Q: The target is a bacterial acyltransferase, or possibly one domain of it: MQTPQSEILPYQISFPGLPLAVYRELAAHLRQVEGVEPYLIPQQSREFDYNQSQIEGLWIQFGENADSTCRQRVDQILAYYRNRYCSG

The starting binder is a nanobody, numbered sequentially along the chain: QVQLVESGGGLVQPGGSLRLSCAASGITFNVPIGGWYRQAPGKQRELVARSLTGQPPTYADSVKGRFTISRDNDKSTVYLQMNSLKPEDTAVYYCNIMTPNRRTGEVDGSWGQGTQVTVSS

A: All structures and binding outcomes here are computed, and none has been measured.

Q: Which direction does binding move with N to F at position 101 and G to E at position 105?

A: Sharply downward, in the prediction. In the starting binder's CDR3 loop, N101 grazes target Y39, and G105 forms a backbone hydrogen bond with target L40. The variant has no reliable pose, so neither swap can be singled out.

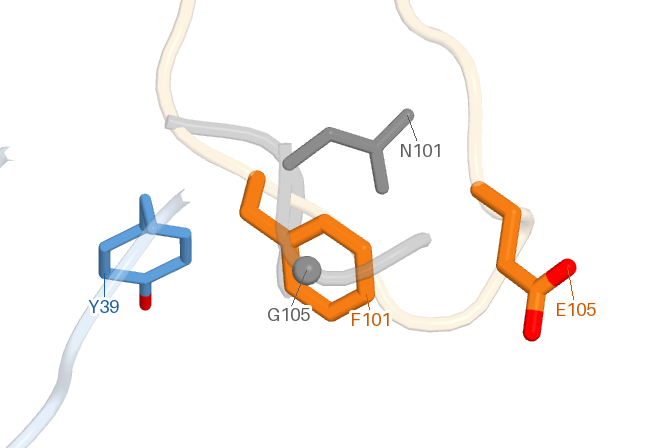
N to F at 101 and G to E at 105, overlaid on the earlier pose near target Y39, with old side chains gray, new ones orange and target residues blue. The close-ups each come from a single predicted structure, whose polar contacts are dashed; only those that persist from model to model count as bonds in the text.

Q: How would R to T at position 50 and R to G at position 102 change the interaction?

A: They are predicted to weaken it greatly. Binder R50, in CDR2, forms a salt bridge with target E56, and R102, in CDR3, forms another with target E37. Both positive charges go, which may explain why no dependable pose emerges.

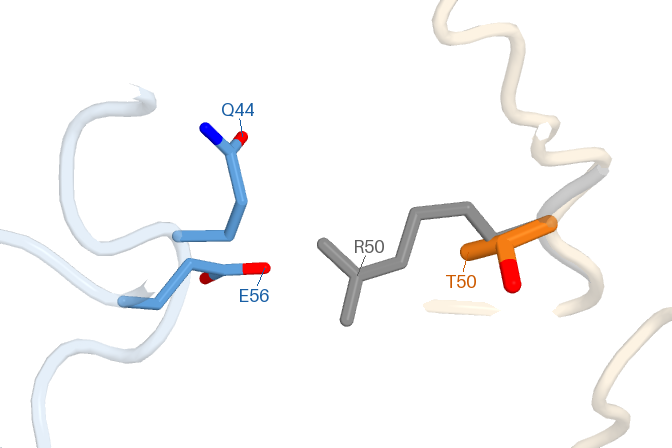
R to T at 50, overlaid on the earlier pose near target Q44 and E56.

Q: Is a design with R to L at position 50 and P to R at position 100 better or worse than the current lead?

A: Far worse, as modelled. Leucine cannot pair with the charge of target E56, and a long, flexible arginine replaces the proline resting against target Y39. The pose is uncertain, so either could be responsible.

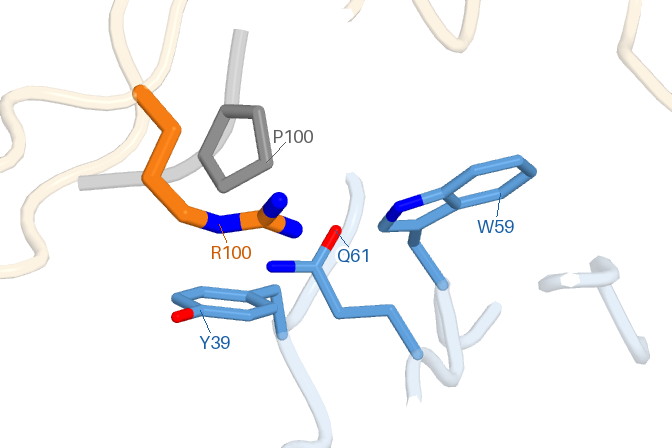
P to R at 100, overlaid on the earlier pose near target Y39, W59 and Q61.

Q: Which way does binding go with R to Q at position 50 and G to Q at position 105?

A: Nowhere; predicted binding stays about flat, and the lead is unchanged. The salt bridge to target E56 disappears. However, binder Q105 keeps the backbone bond to target L40 while packing against and hydrogen bonding to target R31, and binder Q55 gains target Y11. The gains may offset the loss, or the bridge may matter little.

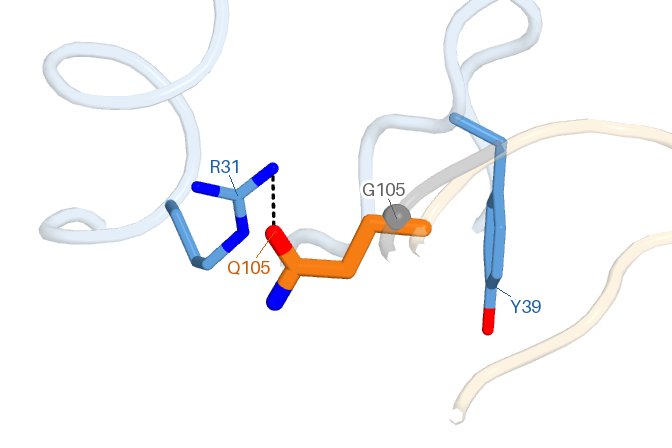
G to Q at 105, with target R31 and Y39.

Q: What would N to I at position 30 and T to G at position 53 do?

A: Probably little, according to the model, so neither is kept. Binder position 30, in CDR1, has no lasting target contact either way. In CDR2, T53 packs against target W59, whereas glycine only brushes it and P10. The threonine's packing seems to contribute little.

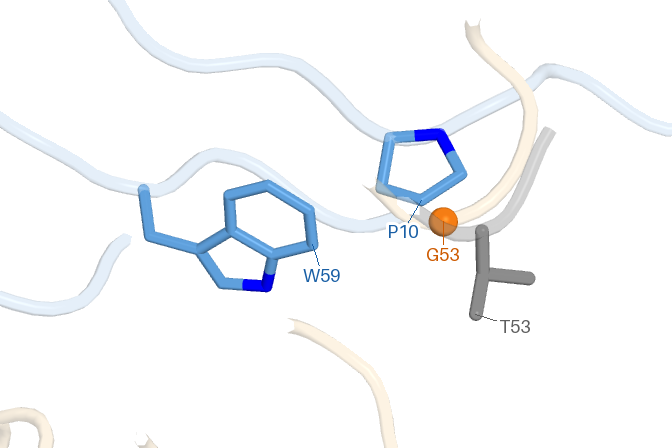
T to G at 53 near target P10 and W59, with the old binder overlaid on the new pose.

Q: Should I expect better or worse binding from P to G at position 32, T to I at position 53 and R to W at position 102?

A: Worse; predicted binding drops. Binder P32, in CDR1, and T53 both lean on target W59, while R102 pairs with target E37. Losing the proline ring or the charge could hurt, but the variant's pose is too uncertain to say.

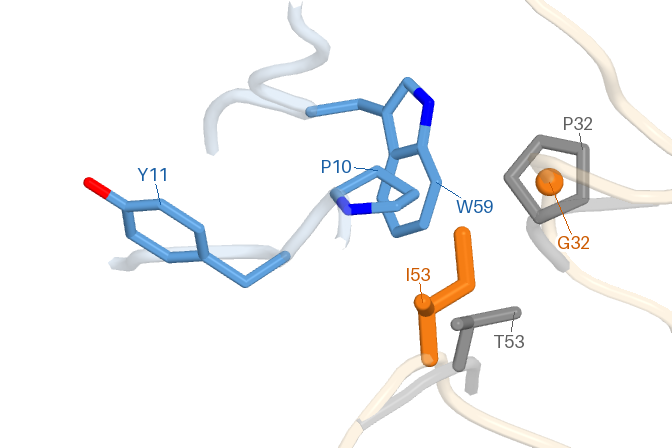
T to I at 53 and P to G at 32, overlaid on the earlier pose near target P10, Y11 and W59.

Q: Where does binding move with P to A at position 32, P to R at position 100 and E to D at position 106?

A: Steeply downward, by prediction. These binder positions originally pack against target W59, Y39 and L40, respectively. No trustworthy pose remains, though removing two prolines may loosen the loops that present those contacts.

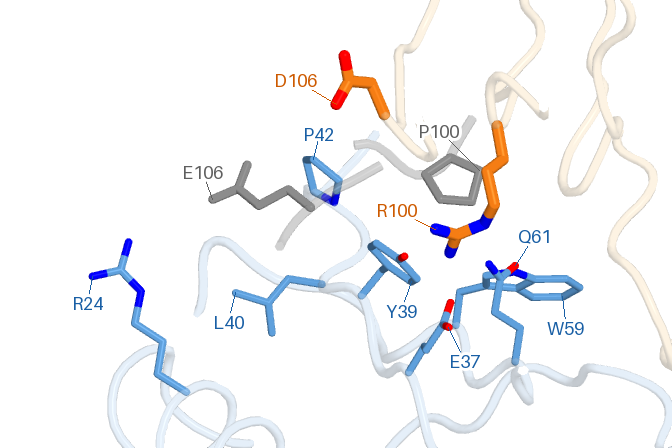
P to R at 100 and E to D at 106, overlaid on the earlier pose near target R24, Y39, L40 and W59.

Q: How would L to D at position 52, G to R at position 105 and V to Y at position 107 affect the interaction?

A: They are expected to weaken it. Binder L52 packs against target Q12, and V107 against target I41. Both G105 and V107 bond to the backbone of target L40. The swaps add charges and a bulky ring here, but without a reliable pose the cause stays open.

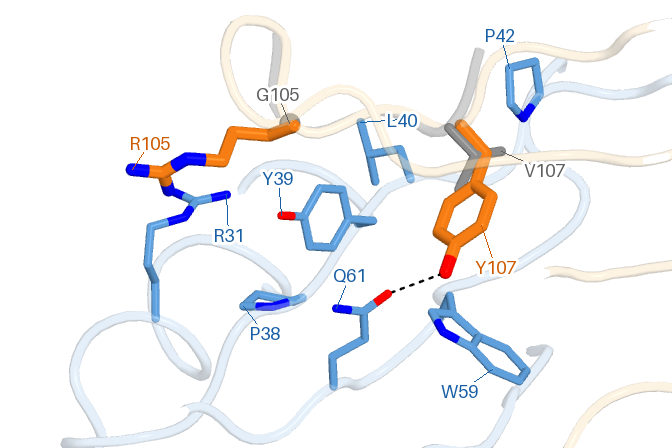
V to Y at 107 and G to R at 105, with target R31, Y39, L40 and W59.

Q: I'm deciding whether to order the design with P to L at position 100 and V to I at position 107. Does it bind better or worse than the current lead?

A: Worse, in the prediction. Binder L100 still meets target Y39, and I107 keeps its L40 and I41 contacts while adding target Y39, P42 and W59. Binder E106 gains a salt bridge to target R24, and binder Q55 reaches target Y11. These contacts don't explain the drop; perhaps proline holds CDR3 in a useful shape.

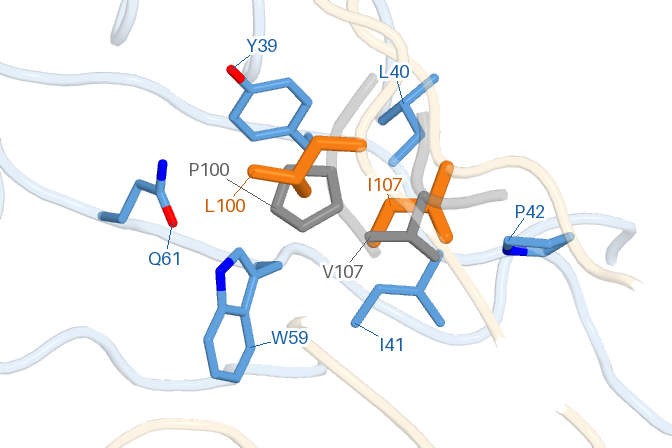
V to I at 107 and P to L at 100, with target Y39, I41, P42 and W59.

Q: Which direction does binding take with T to I at position 53 and V to L at position 107?

A: Upward, as computed, and this design becomes the current lead. Binder L107 retains the L40 backbone bond and I41 packing, and also reaches target Y39 and W59. Binder position 53 shifts its packing from target W59 to P10. A longer hydrophobic side chain plausibly suits those aromatic rings, although isoleucine at 107 reached them too, and the two swaps cannot be credited separately.

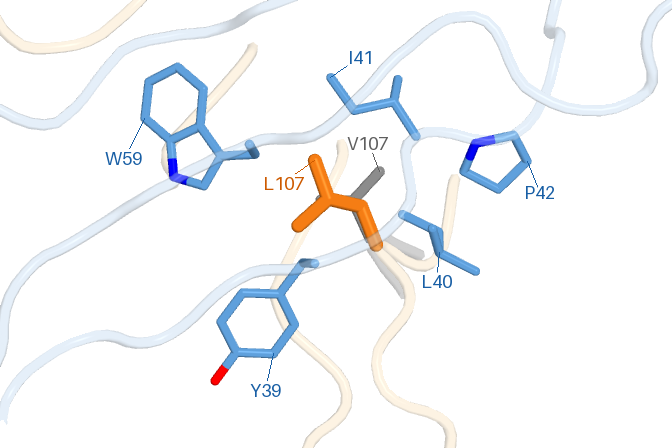
V to L at 107, with target Y39, L40, I41 and W59.

Q: How would P to I at position 32, P to L at position 57 and G to L at position 105 change things?

A: They are predicted to strengthen the interaction, and all three carry forward into a new lead. Binder L105 keeps the L40 backbone bond and packs against A27 and R31 on a target helix, covering surface that glycine cannot reach. Binder I32 stays against target W59, and position 57 remains without a stable contact. Binder I53 gains a backbone hydrogen bond to W59, while binder I33 and L107 lose their packing there. The helix contact is a plausible contributor.

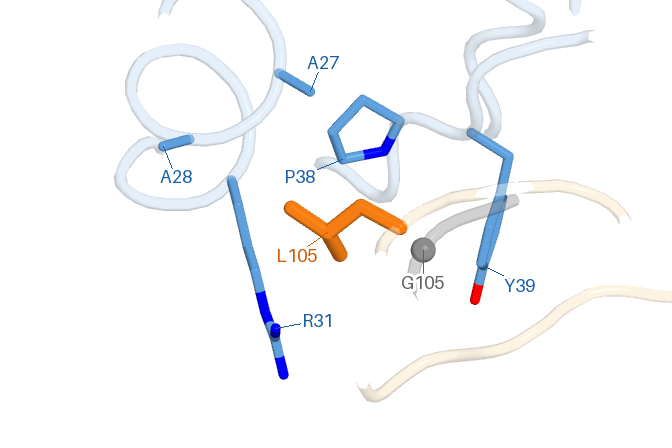
G to L at 105, with target A27, A28 and R31.

Q: With I to M at position 32 and L to F at position 105, is binding better or worse than the current lead's?

A: Much worse, the model says. Binder M32 still meets target W59, but F105 loses target A27 while keeping R31 and L40, and binder I53 loses its hydrogen bond to W59. Binder M98 and L107 gain packing on target I41, and L107 on W59, apparently without compensating. A rigid ring may fit the helix less well than leucine, though methionine could share the blame.

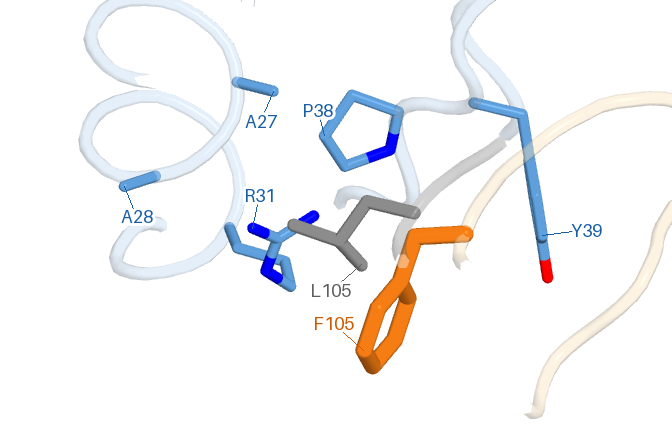
L to F at 105, with target A27, A28 and R31.

Q: Which way do T to I at position 99 and L to G at position 105 move binding?

A: Downward, in the prediction. Binder position 99 has no consistent target contact before or after. G105 preserves the L40 backbone bond but gives up target A27 and R31, and binder I53 stops packing against target W59. This suggests the leucine side chain is useful.

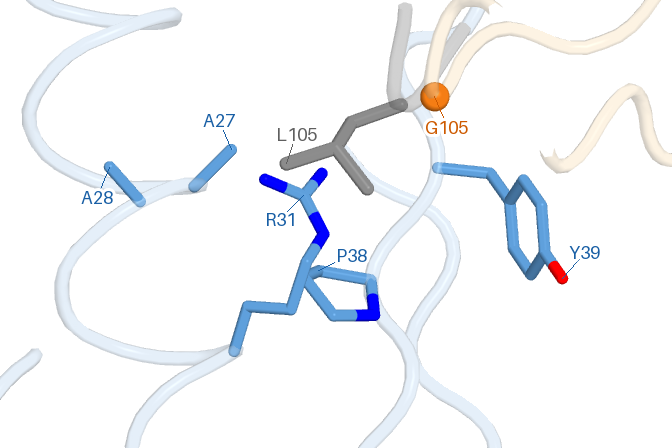
L to G at 105, with target A27, A28 and R31.

Q: How would L to I at position 52 and G to P at position 109 alter the interaction?

A: They likely wouldn't, as modelled, so the lead stands. Binder L52 packs against target Q12 and W59, which isoleucine only skims. Binder P109 adds a contact with target P42 that glycine lacked. The two effects may cancel.

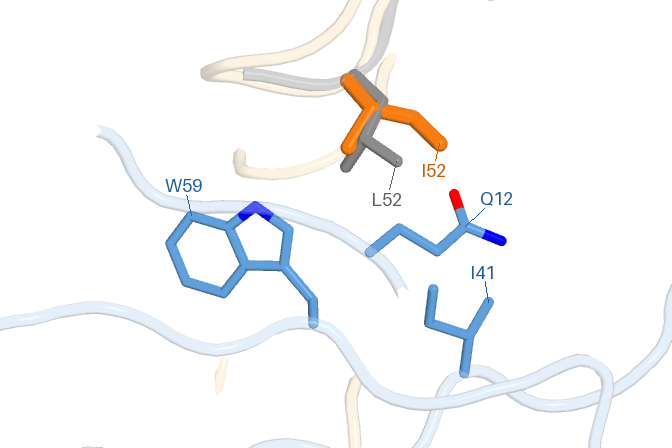
L to I at 52, with target Q12, I41 and W59.

Q: Would I to V at position 32 and P to D at position 100 bind better or worse than the current lead?

A: Far worse, by prediction. The new residues still touch target W59 and Y39, respectively, and binder L105 adds target A28, but binder R102 loses its packing against Y39. Aspartate puts a charge beside an aromatic ring and removes proline's rigidity, either of which could be costly. The smaller valine may also contribute.

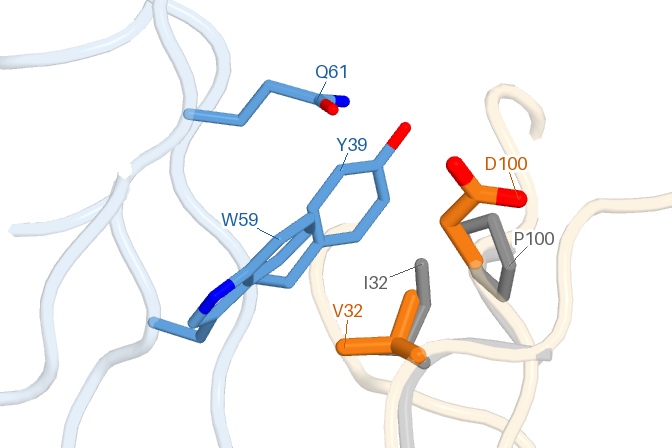
P to D at 100 and I to V at 32, with target Y39, W59 and Q61.

Q: Where does binding go with I to F at position 53, G to R at position 54 and N to G at position 101?

A: A long way down, as computed. Binder F53 packs against target W59 but lacks isoleucine's backbone hydrogen bond. Binder positions 54 and 101 make only glancing contacts before and after. Binder R45 gains target R46, but binder R102 loses both its salt bridge to target E37 and its Y39 packing. Glycine next door may unsettle that arginine.

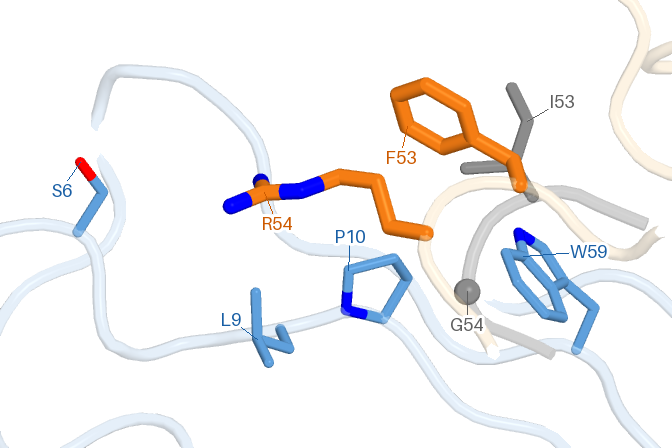
I to F at 53 and G to R at 54, with target L9, P10 and W59.

Q: What would N to S at position 101, R to L at position 102 and L to M at position 105 do to the interaction?

A: They are predicted to weaken it severely. Binder R102 has a salt bridge to target E37, packing against Y39 and a backbone hydrogen bond with R31; leucine keeps none of these. Binder S101 loses a faint touch on Y39, while M105 retains leucine's contacts and adds target A28. The missing arginine is the likeliest cause.

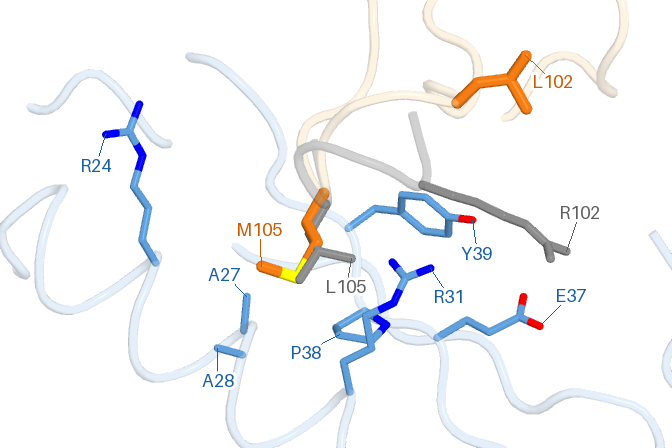
L to M at 105 and R to L at 102, with target A27, A28, R31, E37 and Y39.

Q: Does the design with I to L at position 53 and L to G at position 105 bind better or worse than the current lead?

A: Worse; modelled binding drops. Binder L53 keeps both the packing and the hydrogen bond with target W59, whereas G105 again gives up target A27 and R31. Two declines sharing this swap support the value of leucine at 105.

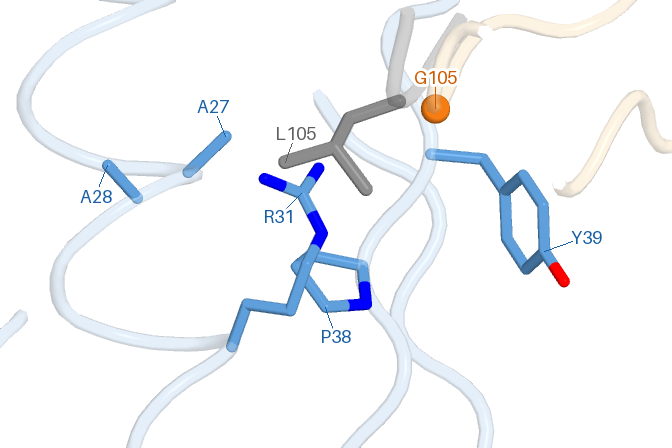
L to G at 105, with target A27, A28 and R31.

Q: Which design comes out best overall?

A: The one carrying I32, I53, L57, L105 and L107. It has a confidently modelled interface and is predicted to bind far better than the start.

Its sequence is: QVQLVESGGGLVQPGGSLRLSCAASGITFNVIIGGWYRQAPGKQRELVARSLIGQPLTYADSVKGRFTISRDNDKSTVYLQMNSLKPEDTAVYYCNIMTPNRRTLELDGSWGQGTQVTVSS

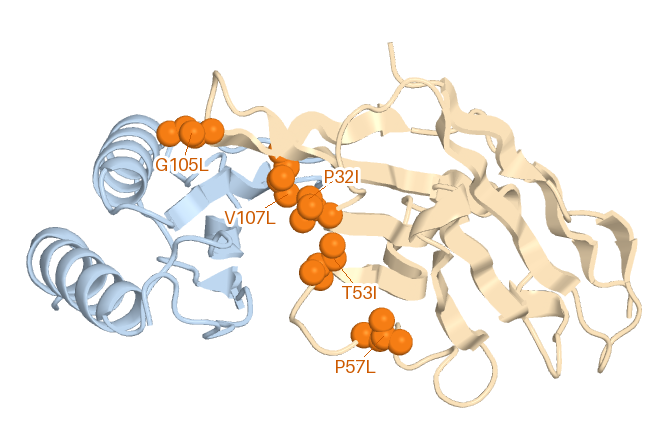
The final complex, with the target pale blue, the binder pale orange and side chains that differ from the start as orange spheres.

Q: What does this target want from a binder?

A: The predictions favor a CDR3 that bonds to the backbone of target L40 through positions 105 and 107, with leucine at both: one against the helix at target A27 and R31, the other against target Y39. They favor proline at 100, also against Y39, and arginine at 102 for target E37. Around target W59, they favor aliphatic side chains, namely binder I32, L52 and I53.

In supporting contacts, binder E106 pairs with target R24, binder M98 and W111 meet target Q44, and binder R50 pairs with target E56, though one design loses that bridge without a net cost.

The predictions argue against replacing P100 or R102, returning 105 to glycine, or placing aromatic rings at 53, 105 or 107. Every swap comes with others, so these single-position preferences remain inferences.